Interviewer: The target is a DNA polymerase beta domain protein from Desulfurobacteriaceae, possibly just one domain of it: MKGADVVRLLREKKDYLRREFGVKELLLFGSFARGDEGEESDVDLVVEFFPEYETFRNYMALKGYLEELLGRPLDLLVKGGIKRHFLTEIEKEALNV

The starting binder is an antibody Fv, numbered sequentially along each chain: VH: QVQLVESGGGLIQPGGSLRLSCAASGFHLGLRYMSWVRQAPGKGLEWVSVIEQDGDTEYADSVKGRFTISRDNSKNTLYLQMNSLRAEDTAVYYCARFVELFDVYDYWGQGTLVTVSS VL: QSALTQPPSASGSPGQSVTISCTGTSSDVEDDKKISWYQQHPGKAPKLMIYEDSYRSSGVPDRFSGSKSGNTASLTVSGLQAEDEADYYCSSFDEDVGYPVFGGGTKLTVL

The two are predicted to dock like this:
């Protein structure tokens, strides 16, 4: 599975993710965004929720859904929990979904 | 899958030094808040230290000035340098991943035992 | 560093329900303080059981339930089983320290 495949799958579910999990924005970063993913690479995502959806319960539900959808382990970060400096570094390589 | 594996514990005399390691896999350690939490034999959990995404650190008063938390993001490894060890530092030391927005420790290692005894 | 008070022990027979309390030491803290609960079997790492006062972590049986009223949180284990024998710790974010603190722990014995 390549980064382009990940982006395609997530974009196909964009309306569902917004409706069911309150996903406002989703960014792919890391090896899948750079195109240097290996056989054991995790998928790295940053999510921004609408405020009423920013809960650990919803975070864990989304993580479980996306791991099932992608068939791979997921490192899911919430945008509000990333300090601005590190968000800027992530955004340099990130692909908007 | 997320894994945290501590190492470097052992028997040391008071006043000695020891460095603990926590190897992480399944996530990027440098993007997370990472903590050391310890447990003296027969006692409860005690937070020791945290390192934040930007390298900022905080320490419990009981270890401040003696312990240093650090990391090597290229090795995905967390460290705890323990100096001027005392008998009361005897504990199992856990590394744990802290989820800042939600105030939980969602993954823990199995711990490494430090025994400080003359 | 323990601002959270737990009973040191609790016990019940198989099939019974047991409730473990966790009380804050200050009533002037905001009601939005969120409580989590960790289970620790002997020689094992703690495991997150309950978060945000009442929600179960993945894989935690529904016989574990959490609640909060005022500055007291409660963990209830219904249908008690031998495998529930463990230590239980409550935890909450302390805004002055900036990180979670733990209660003193409760040893649950299954009789």
């Amino acid at each position: 599975m390549k980064g382009a495949d990940v982006v395609r799958l997530l974009r196909e579910k964009k309306d569902y993710l917004r409706r069911e999990f309150g996903v406002k924005e989703l960014l792919l970063f890391g090896s899948f965004a750079r195109g240097d993913e290996g056989e054991e690479s995790d998928v790295d995502l940053v999510v921004e929720f609408f405020p009423e959806y920013e809960t650990f319960r919803n975070y864990m539900a989304l993580k479980g859904y996306l791991e099932e959808l992608l068939g791979r382990p997921l490192d899911l970060l919430v945008k509000g929990g990333i300090k601005r400096h590190f968000l800027t570094e992530i955004e340099k390589e990130a692909l908007n979904v | 899958q997320v894994q945290l594996v501590e190492s470097g514990g052992g028997l040391i005399q008071p006043g000695g030094s020891l460095r603990l390691s926590c190897a992480a896999s399944g996530f990027h350690l440098g993007l997370r808040y990472m903590s050391w939490v310890r447990q003296a034999p027969g006692k409860g959990l005690e937070w020791v230290s945290v390192i934040e995404q930007d390298g900022d650190t905080e320490y419990a008063d009981s270890v401040k000035g003696r312990f240093t938390i650090s990391r090597d993001n290229s090795k995905n490894t967390l460290y705890l340098q323990m100096n001027s060890l005392r008998a009361e530092d005897t504990a199992v030391y856990y590394c744990a991943r802290f989820v800042e927005l939600f105030d939980v420790y969602d993954y823990w290692g199995q711990g490494t035992l430090v025994t400080v005894s003359s | 560093q323990s601002a959270l008070t737990q009973p040191p022990s609790a016990s019940g027979s198989p099939g019974q329900s047991v409730t473990i309390s966790c009380t804050g030491t200050s009533s002037d803290v905001e009601d939005d303080k969120k409580i989590s609960w960790y289970q620790q079997h002997p020689g094992k790492a703690p495991k997150l059981m309950i978060y945000e006062d009442s929600y179960r972590s993945s894989g935690v049986p529904d016989r574990f339930s959490g609640s909060k009223s005022g500055n007291t949180a409660s963990l209830t284990v219904s249908g008690l089983q031998a495998e529930d024998e463990a230590d239980y710790y409550c935890s909450s974010f302390d805004e002055d320290v900036g990180y979670p603190v733990f209660g003193g722990g409760t040893k649950l014995t299954v009789l």

Where does it sit?

Designer: Across target strands bearing Asp44, Asp75 and Leu77, helices bearing Phe56, Tyr59 and Phe86, and the loop from Gly80 to Lys83. All structures and effects here are computed predictions, judged at the interface, rather than measurements.

Interviewer: The first trial puts tyrosine in place of heavy-chain Leu101, in CDR-H3.

Designer: The leucine rests against target Glu54, Val78 and Gly80. The predicted effect is negative. Tyrosine adds a hydrogen bond to Glu54 and reaches Gly81, but heavy-chain Phe102 loses Glu54, so the ring may crowd its neighbour.

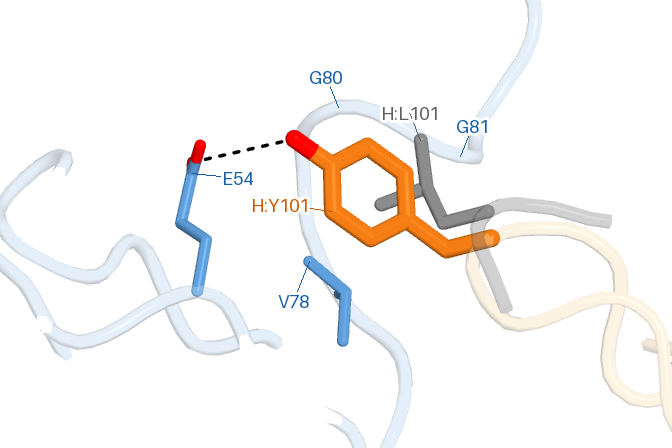
Tyrosine in place of heavy-chain Leu101 near target Glu54 and Val78, with the old side chain gray, the new orange and target residues blue. Here and below, any dashes link polar atoms that lie close in one sampled model; the discussion ignores those that don't recur across predictions.

Interviewer: What about tyrosine in place of heavy-chain Leu31, in CDR-H1, with phenylalanine in place of heavy-chain Val99, in CDR-H3?

Designer: Leu31 touches target Phe29, Leu77 and Phe86, and Val99 touches target Phe56. Predicted binding is improved, and this becomes the parent sequence. Tyr31 keeps the same partners, while Phe99 adds target Tyr59. Larger rings probably cover these hydrophobic patches better, though neither edit can take the credit alone.

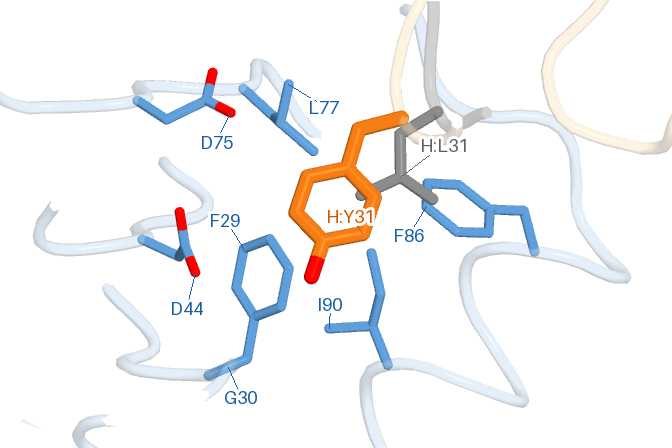
Tyrosine in place of heavy-chain Leu31, near target Phe29, Leu77 and Phe86.

Interviewer: And tryptophan in place of heavy-chain Tyr33?

Designer: This CDR-H1 tyrosine only grazes target Gly81 and Lys83. The edit is predicted to be deleterious. Tryptophan finds no stable contact, perhaps because it fits poorly beside that loop.

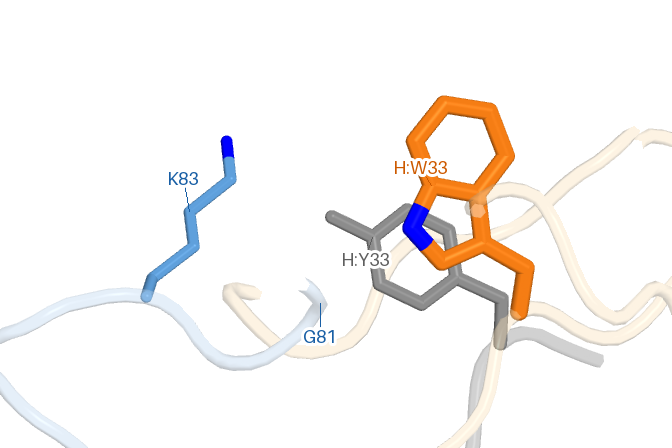
Tryptophan in place of heavy-chain Tyr33, near target Gly81 and Lys83.

Interviewer: Take alanine in place of heavy-chain Gln53, in CDR-H2, with aspartate in place of heavy-chain Leu101.

Designer: Gln53 hydrogen-bonds to the target backbone at Gly81 and Lys83 and touches Phe86. Leu101 lies against target Glu54, Val78, Gly80 and Gly81. Predicted binding is greatly reduced. Alanine keeps only Phe86. Aspartate bonds to the Gly81 backbone but brings negative charge close to Glu54. Both lost bonds and repulsion could contribute.

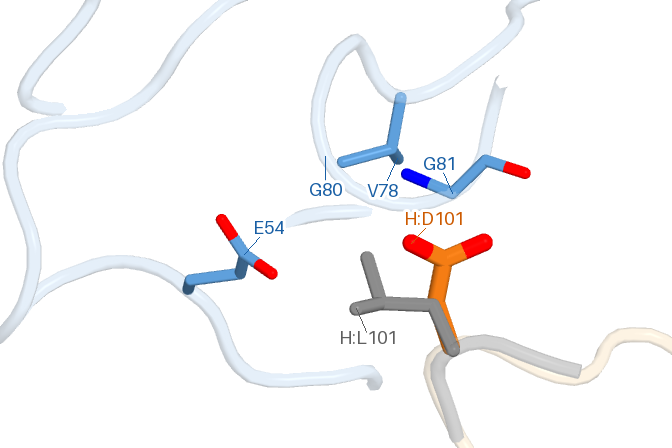
Aspartate in place of heavy-chain Leu101, near target Glu54, Val78 and Gly81.

Interviewer: How about asparagine in place of heavy-chain Phe99 and isoleucine in place of heavy-chain Phe102?

Designer: Both rings meet target Phe56 and Tyr59, and Phe102 also touches Glu54 and Thr55. The predicted effect is strongly negative. The complex cannot be modelled with confidence, so new contacts are unknown. Removing both rings plausibly dismantles an aromatic cluster.

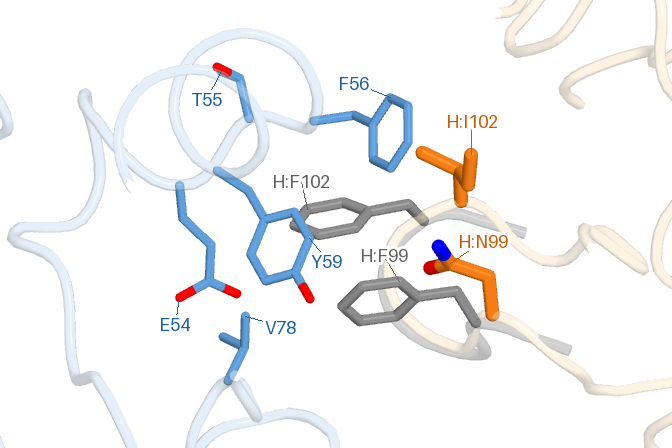
Asparagine and isoleucine in place of heavy-chain Phe99 and Phe102, near target Phe56 and Tyr59.

Interviewer: What does leucine in place of light-chain Tyr51 do?

Designer: That framework tyrosine leans on target Phe56 and Arg57. Predicted binding is essentially unchanged, and the parent sequence stays. Leucine keeps Phe56 and gives up Arg57. Small gains elsewhere, such as light-chain Tyr55 reaching Phe56, may offset the losses.

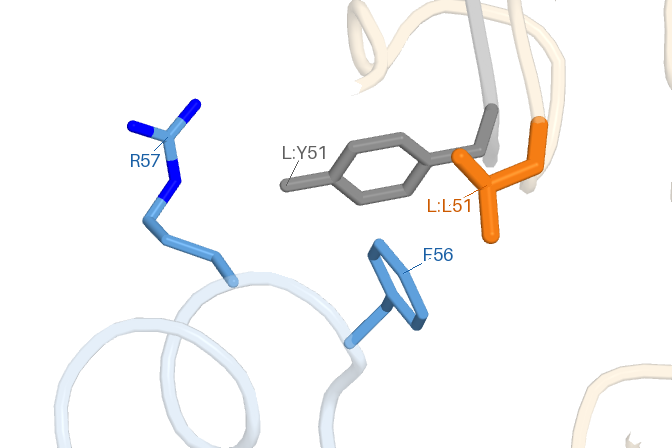
Leucine in place of light-chain Tyr51, near target Phe56 and Arg57.

Interviewer: And alanine in place of heavy-chain Gly30?

Designer: This CDR-H1 glycine has no consistent target contact. The edit is predicted to be neutral and is not kept. The added methyl just brushes target Phe86, probably too lightly to matter.

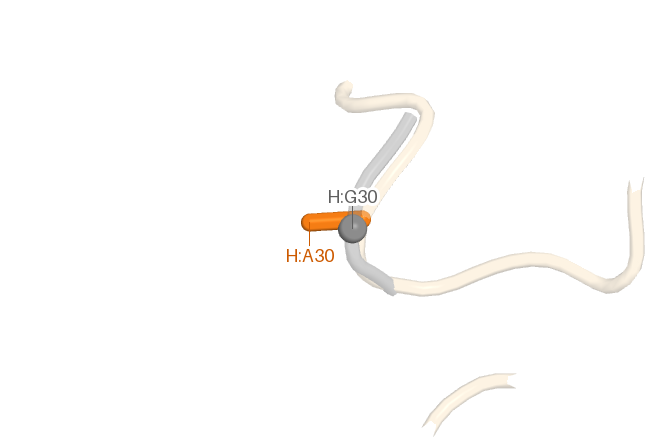
Alanine in place of heavy-chain Gly30, with no target residue close enough to draw.

Interviewer: Consider valine in place of heavy-chain Glu52, in CDR-H2, with tryptophan in place of heavy-chain Phe99.

Designer: Glu52 forms a salt bridge with target Lys83, while Phe99 sits against target Phe56 and Tyr59. The pair is predicted to be strongly deleterious. Valine hardly reaches Lys83, and heavy-chain Gln53, Asp54 and Asp56 also lose their bonds to it. Tryptophan trades Phe56 for Val78. Disrupting the network around the lysine is a likely cause, but the larger ring may share the blame.

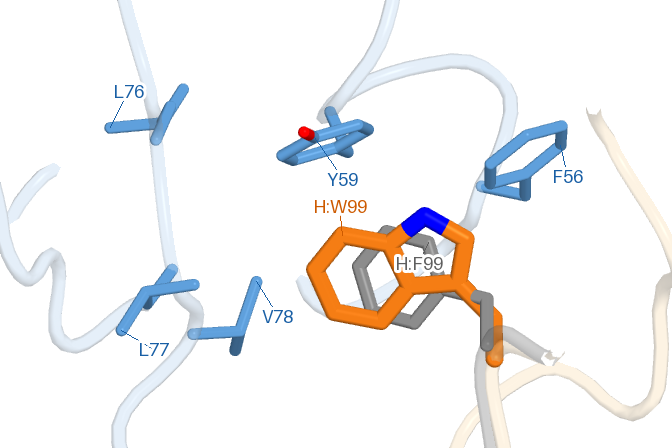
Tryptophan in place of heavy-chain Phe99, near target Phe56, Tyr59 and Val78.

Interviewer: What about leucine in place of heavy-chain Glu100?

Designer: This CDR-H3 glutamate makes no lasting target contact. Predicted binding is reduced. Leucine makes none either, and heavy-chain Tyr31 even gains target Asp44, so the contacts don't explain the result.

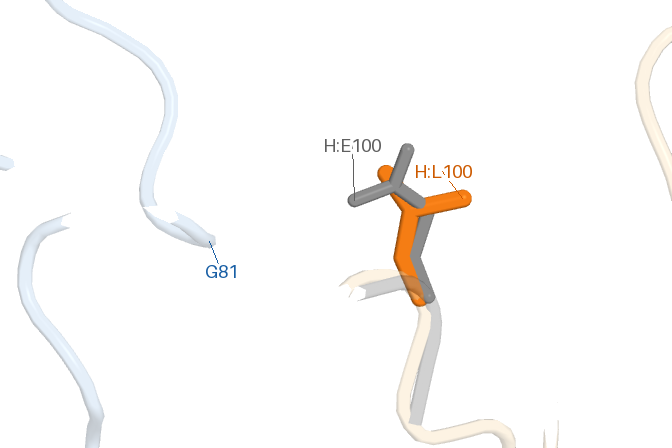
Leucine in place of heavy-chain Glu100, with target Gly81 nearby.

Interviewer: How does tyrosine in place of heavy-chain Arg32 fare?

Designer: The CDR-H1 arginine forms a salt bridge with target Asp75, bonds to the Leu76 backbone and touches Leu77. The predicted effect is positive, giving a new parent sequence. Tyrosine hydrogen-bonds to Asp75 and lies against both Asp75 and Leu77. Heavy-chain Tyr31 gains packing on Asp44 and Asp75 and takes over the Asp44 hydrogen bond from heavy-chain His28. Closer fit across the strands seems to outweigh the lost salt bridge.

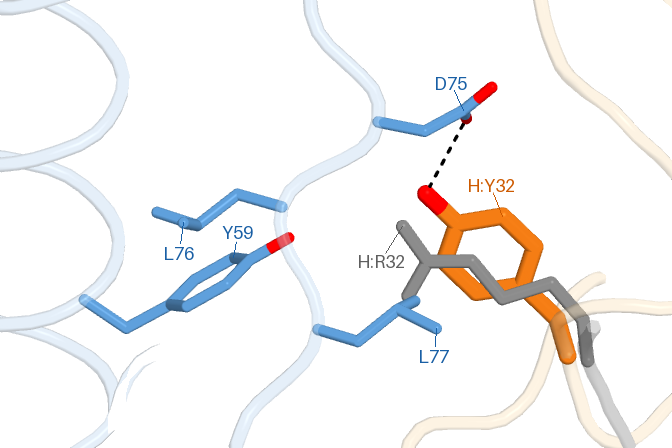
Tyrosine in place of heavy-chain Arg32, near target Asp75, Leu76 and Leu77.

Interviewer: And glutamate in place of heavy-chain Tyr31?

Designer: That tyrosine now touches target Phe29, Asp44, Asp75, Leu77 and Phe86, with a hydrogen bond to Asp44. Predicted binding is sharply reduced. Glutamate retains the hydrophobic partners but sits near both aspartates, and heavy-chain His28 loses its backbone bond to Asp75. Charge repulsion is the likely reason.

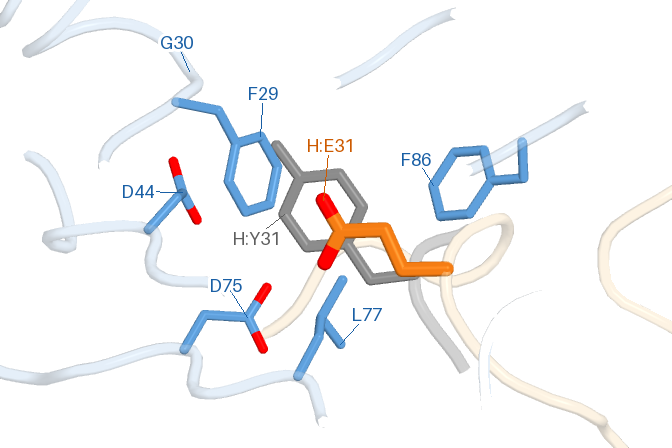
Glutamate in place of heavy-chain Tyr31, near target Asp44, Asp75 and Leu77.

Interviewer: What happens with lysine in place of heavy-chain Tyr32?

Designer: The tyrosine bonds to target Asp75 and covers Leu77. The predicted effect is strongly negative. Lysine keeps only Leu77, forming no salt bridge, and heavy-chain Tyr31 loses its bond to Asp44. Positive charge alone appears insufficient. Arginine and tyrosine both offer a flat group that bonds to Asp75, which lysine lacks.

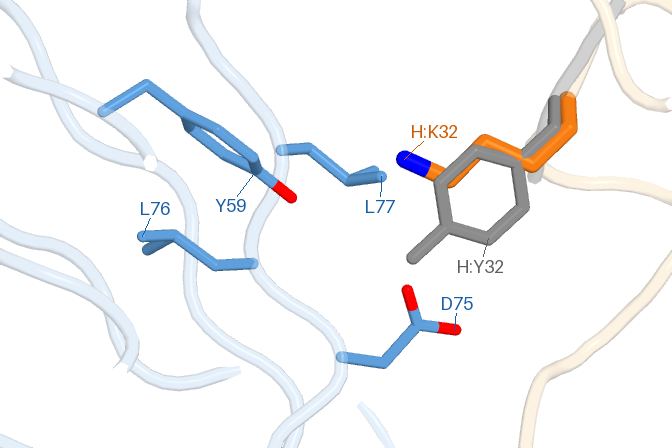
Lysine in place of heavy-chain Tyr32, near target Asp75 and Leu77.

Interviewer: And methionine in place of heavy-chain Tyr33?

Designer: In this parent sequence, Tyr33 rests on target Lys83. The edit is predicted to be highly deleterious. Methionine has no stable contact, and heavy-chain Gln53 loses both bonds to the target backbone. With the tryptophan result, this suggests that tyrosine's particular shape supports the fit around that loop.

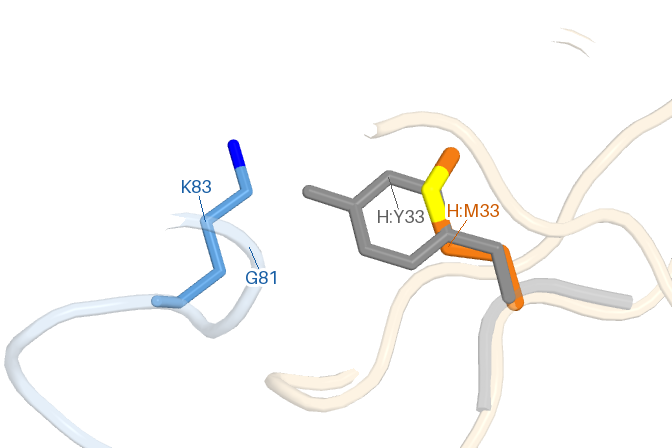
Methionine in place of heavy-chain Tyr33, near target Gly81 and Lys83.

Interviewer: What about phenylalanine in place of heavy-chain Gln53?

Designer: The glutamine bonds to the target backbone at Gly81 and Lys83 and touches Phe86. Predicted binding is much reduced. The ring contacts Gly81, Ile82 and Phe86 but, like alanine, cannot make those bonds. Extra packing probably fails to compensate for leaving backbone groups without partners.

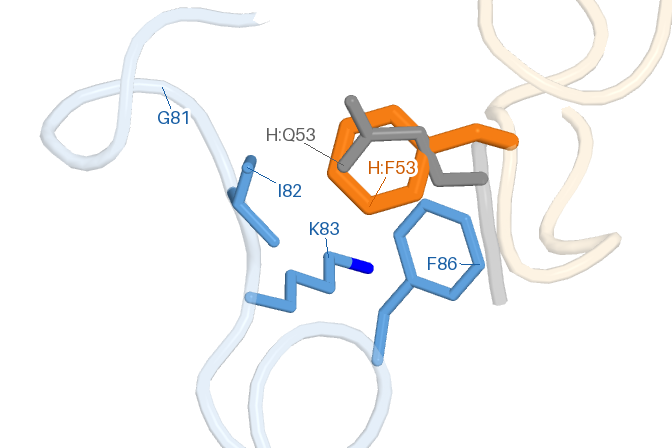
Phenylalanine in place of heavy-chain Gln53, near target Gly81, Ile82, Lys83 and Phe86.

Interviewer: Take aspartate in place of heavy-chain Phe99.

Designer: The ring nestles against target Phe56 and Tyr59. The predicted effect is negative, and large. Aspartate scarcely reaches Phe56 and loses Tyr59. This single edit shows the position matters in the predictions, presumably because a short, charged group cannot cover an aromatic surface.

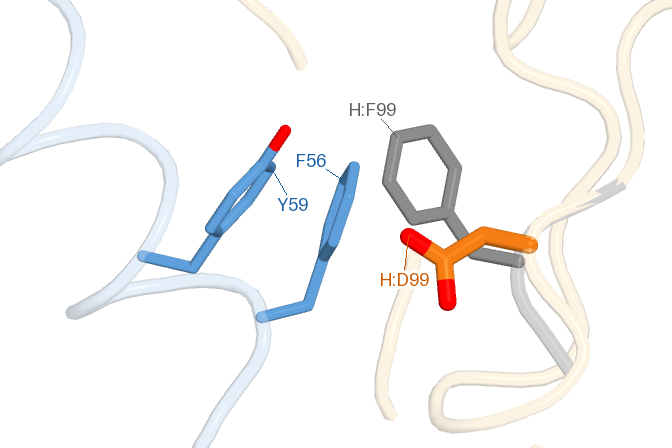
Aspartate in place of heavy-chain Phe99, near target Phe56 and Tyr59.

Interviewer: And aspartate in place of heavy-chain Tyr31, with phenylalanine in place of light-chain Tyr55, in CDR-L2?

Designer: Tyr31 spans the target's Phe29 patch and both neighbouring aspartates, while Tyr55 touches and hydrogen-bonds to target Arg57. Together the edits are predicted to be strongly deleterious. The new aspartate sits near target Asp44 and Asp75, and phenylalanine keeps the Arg57 contact without the bond. The earlier glutamate result points to repulsion, but the missing hydroxyl could also count.

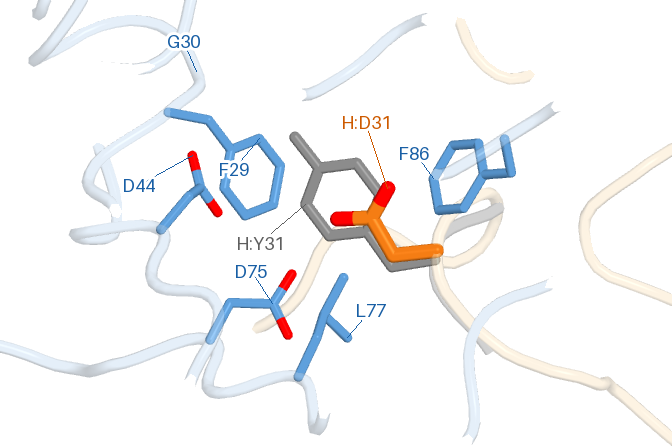
Aspartate in place of heavy-chain Tyr31, near target Asp44, Asp75 and Leu77.

Interviewer: Which design comes out best overall?

Designer: The one with heavy-chain tyrosine in place of Leu31, tyrosine in place of Arg32 and phenylalanine in place of Val99. Its interface is confidently modelled, and predicted binding is greatly improved over the start: VH: QVQLVESGGGLIQPGGSLRLSCAASGFHLGYYYMSWVRQAPGKGLEWVSVIEQDGDTEYADSVKGRFTISRDNSKNTLYLQMNSLRAEDTAVYYCARFFELFDVYDYWGQGTLVTVSS VL: QSALTQPPSASGSPGQSVTISCTGTSSDVEDDKKISWYQQHPGKAPKLMIYEDSYRSSGVPDRFSGSKSGNTASLTVSGLQAEDEADYYCSSFDEDVGYPVFGGGTKLTVL

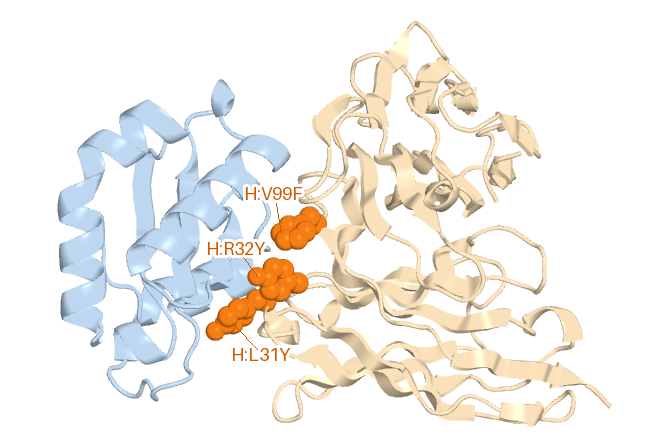
The final complex, with the target pale blue, the binder pale orange and changed side chains as orange spheres.

Interviewer: So what does this target want from a binder?

Designer: The predictions favor tyrosines at heavy-chain 31 and 32, covering the target surface around Leu77 while hydrogen-bonding to Asp44 and Asp75. They favor phenylalanine at heavy-chain 99 against target Phe56 and Tyr59, alongside heavy-chain Phe102 and Leu101. The target's Lys83 loop is best served by heavy-chain Gln53 for backbone bonds and Tyr33 for support, with heavy-chain Glu52, Asp54 and Asp56 supplying salt bridges. Light-chain Tyr51 tolerates leucine, and heavy-chain Gly30 tolerates alanine.

They disfavor acidic side chains at heavy-chain 31 and 99, and probably 101, as well as lysine at heavy-chain 32. Added hydrophobic bulk is no general remedy: larger rings at heavy-chain 33, 53 and 101, and leucine in place of heavy-chain Glu100, all reduce predicted binding.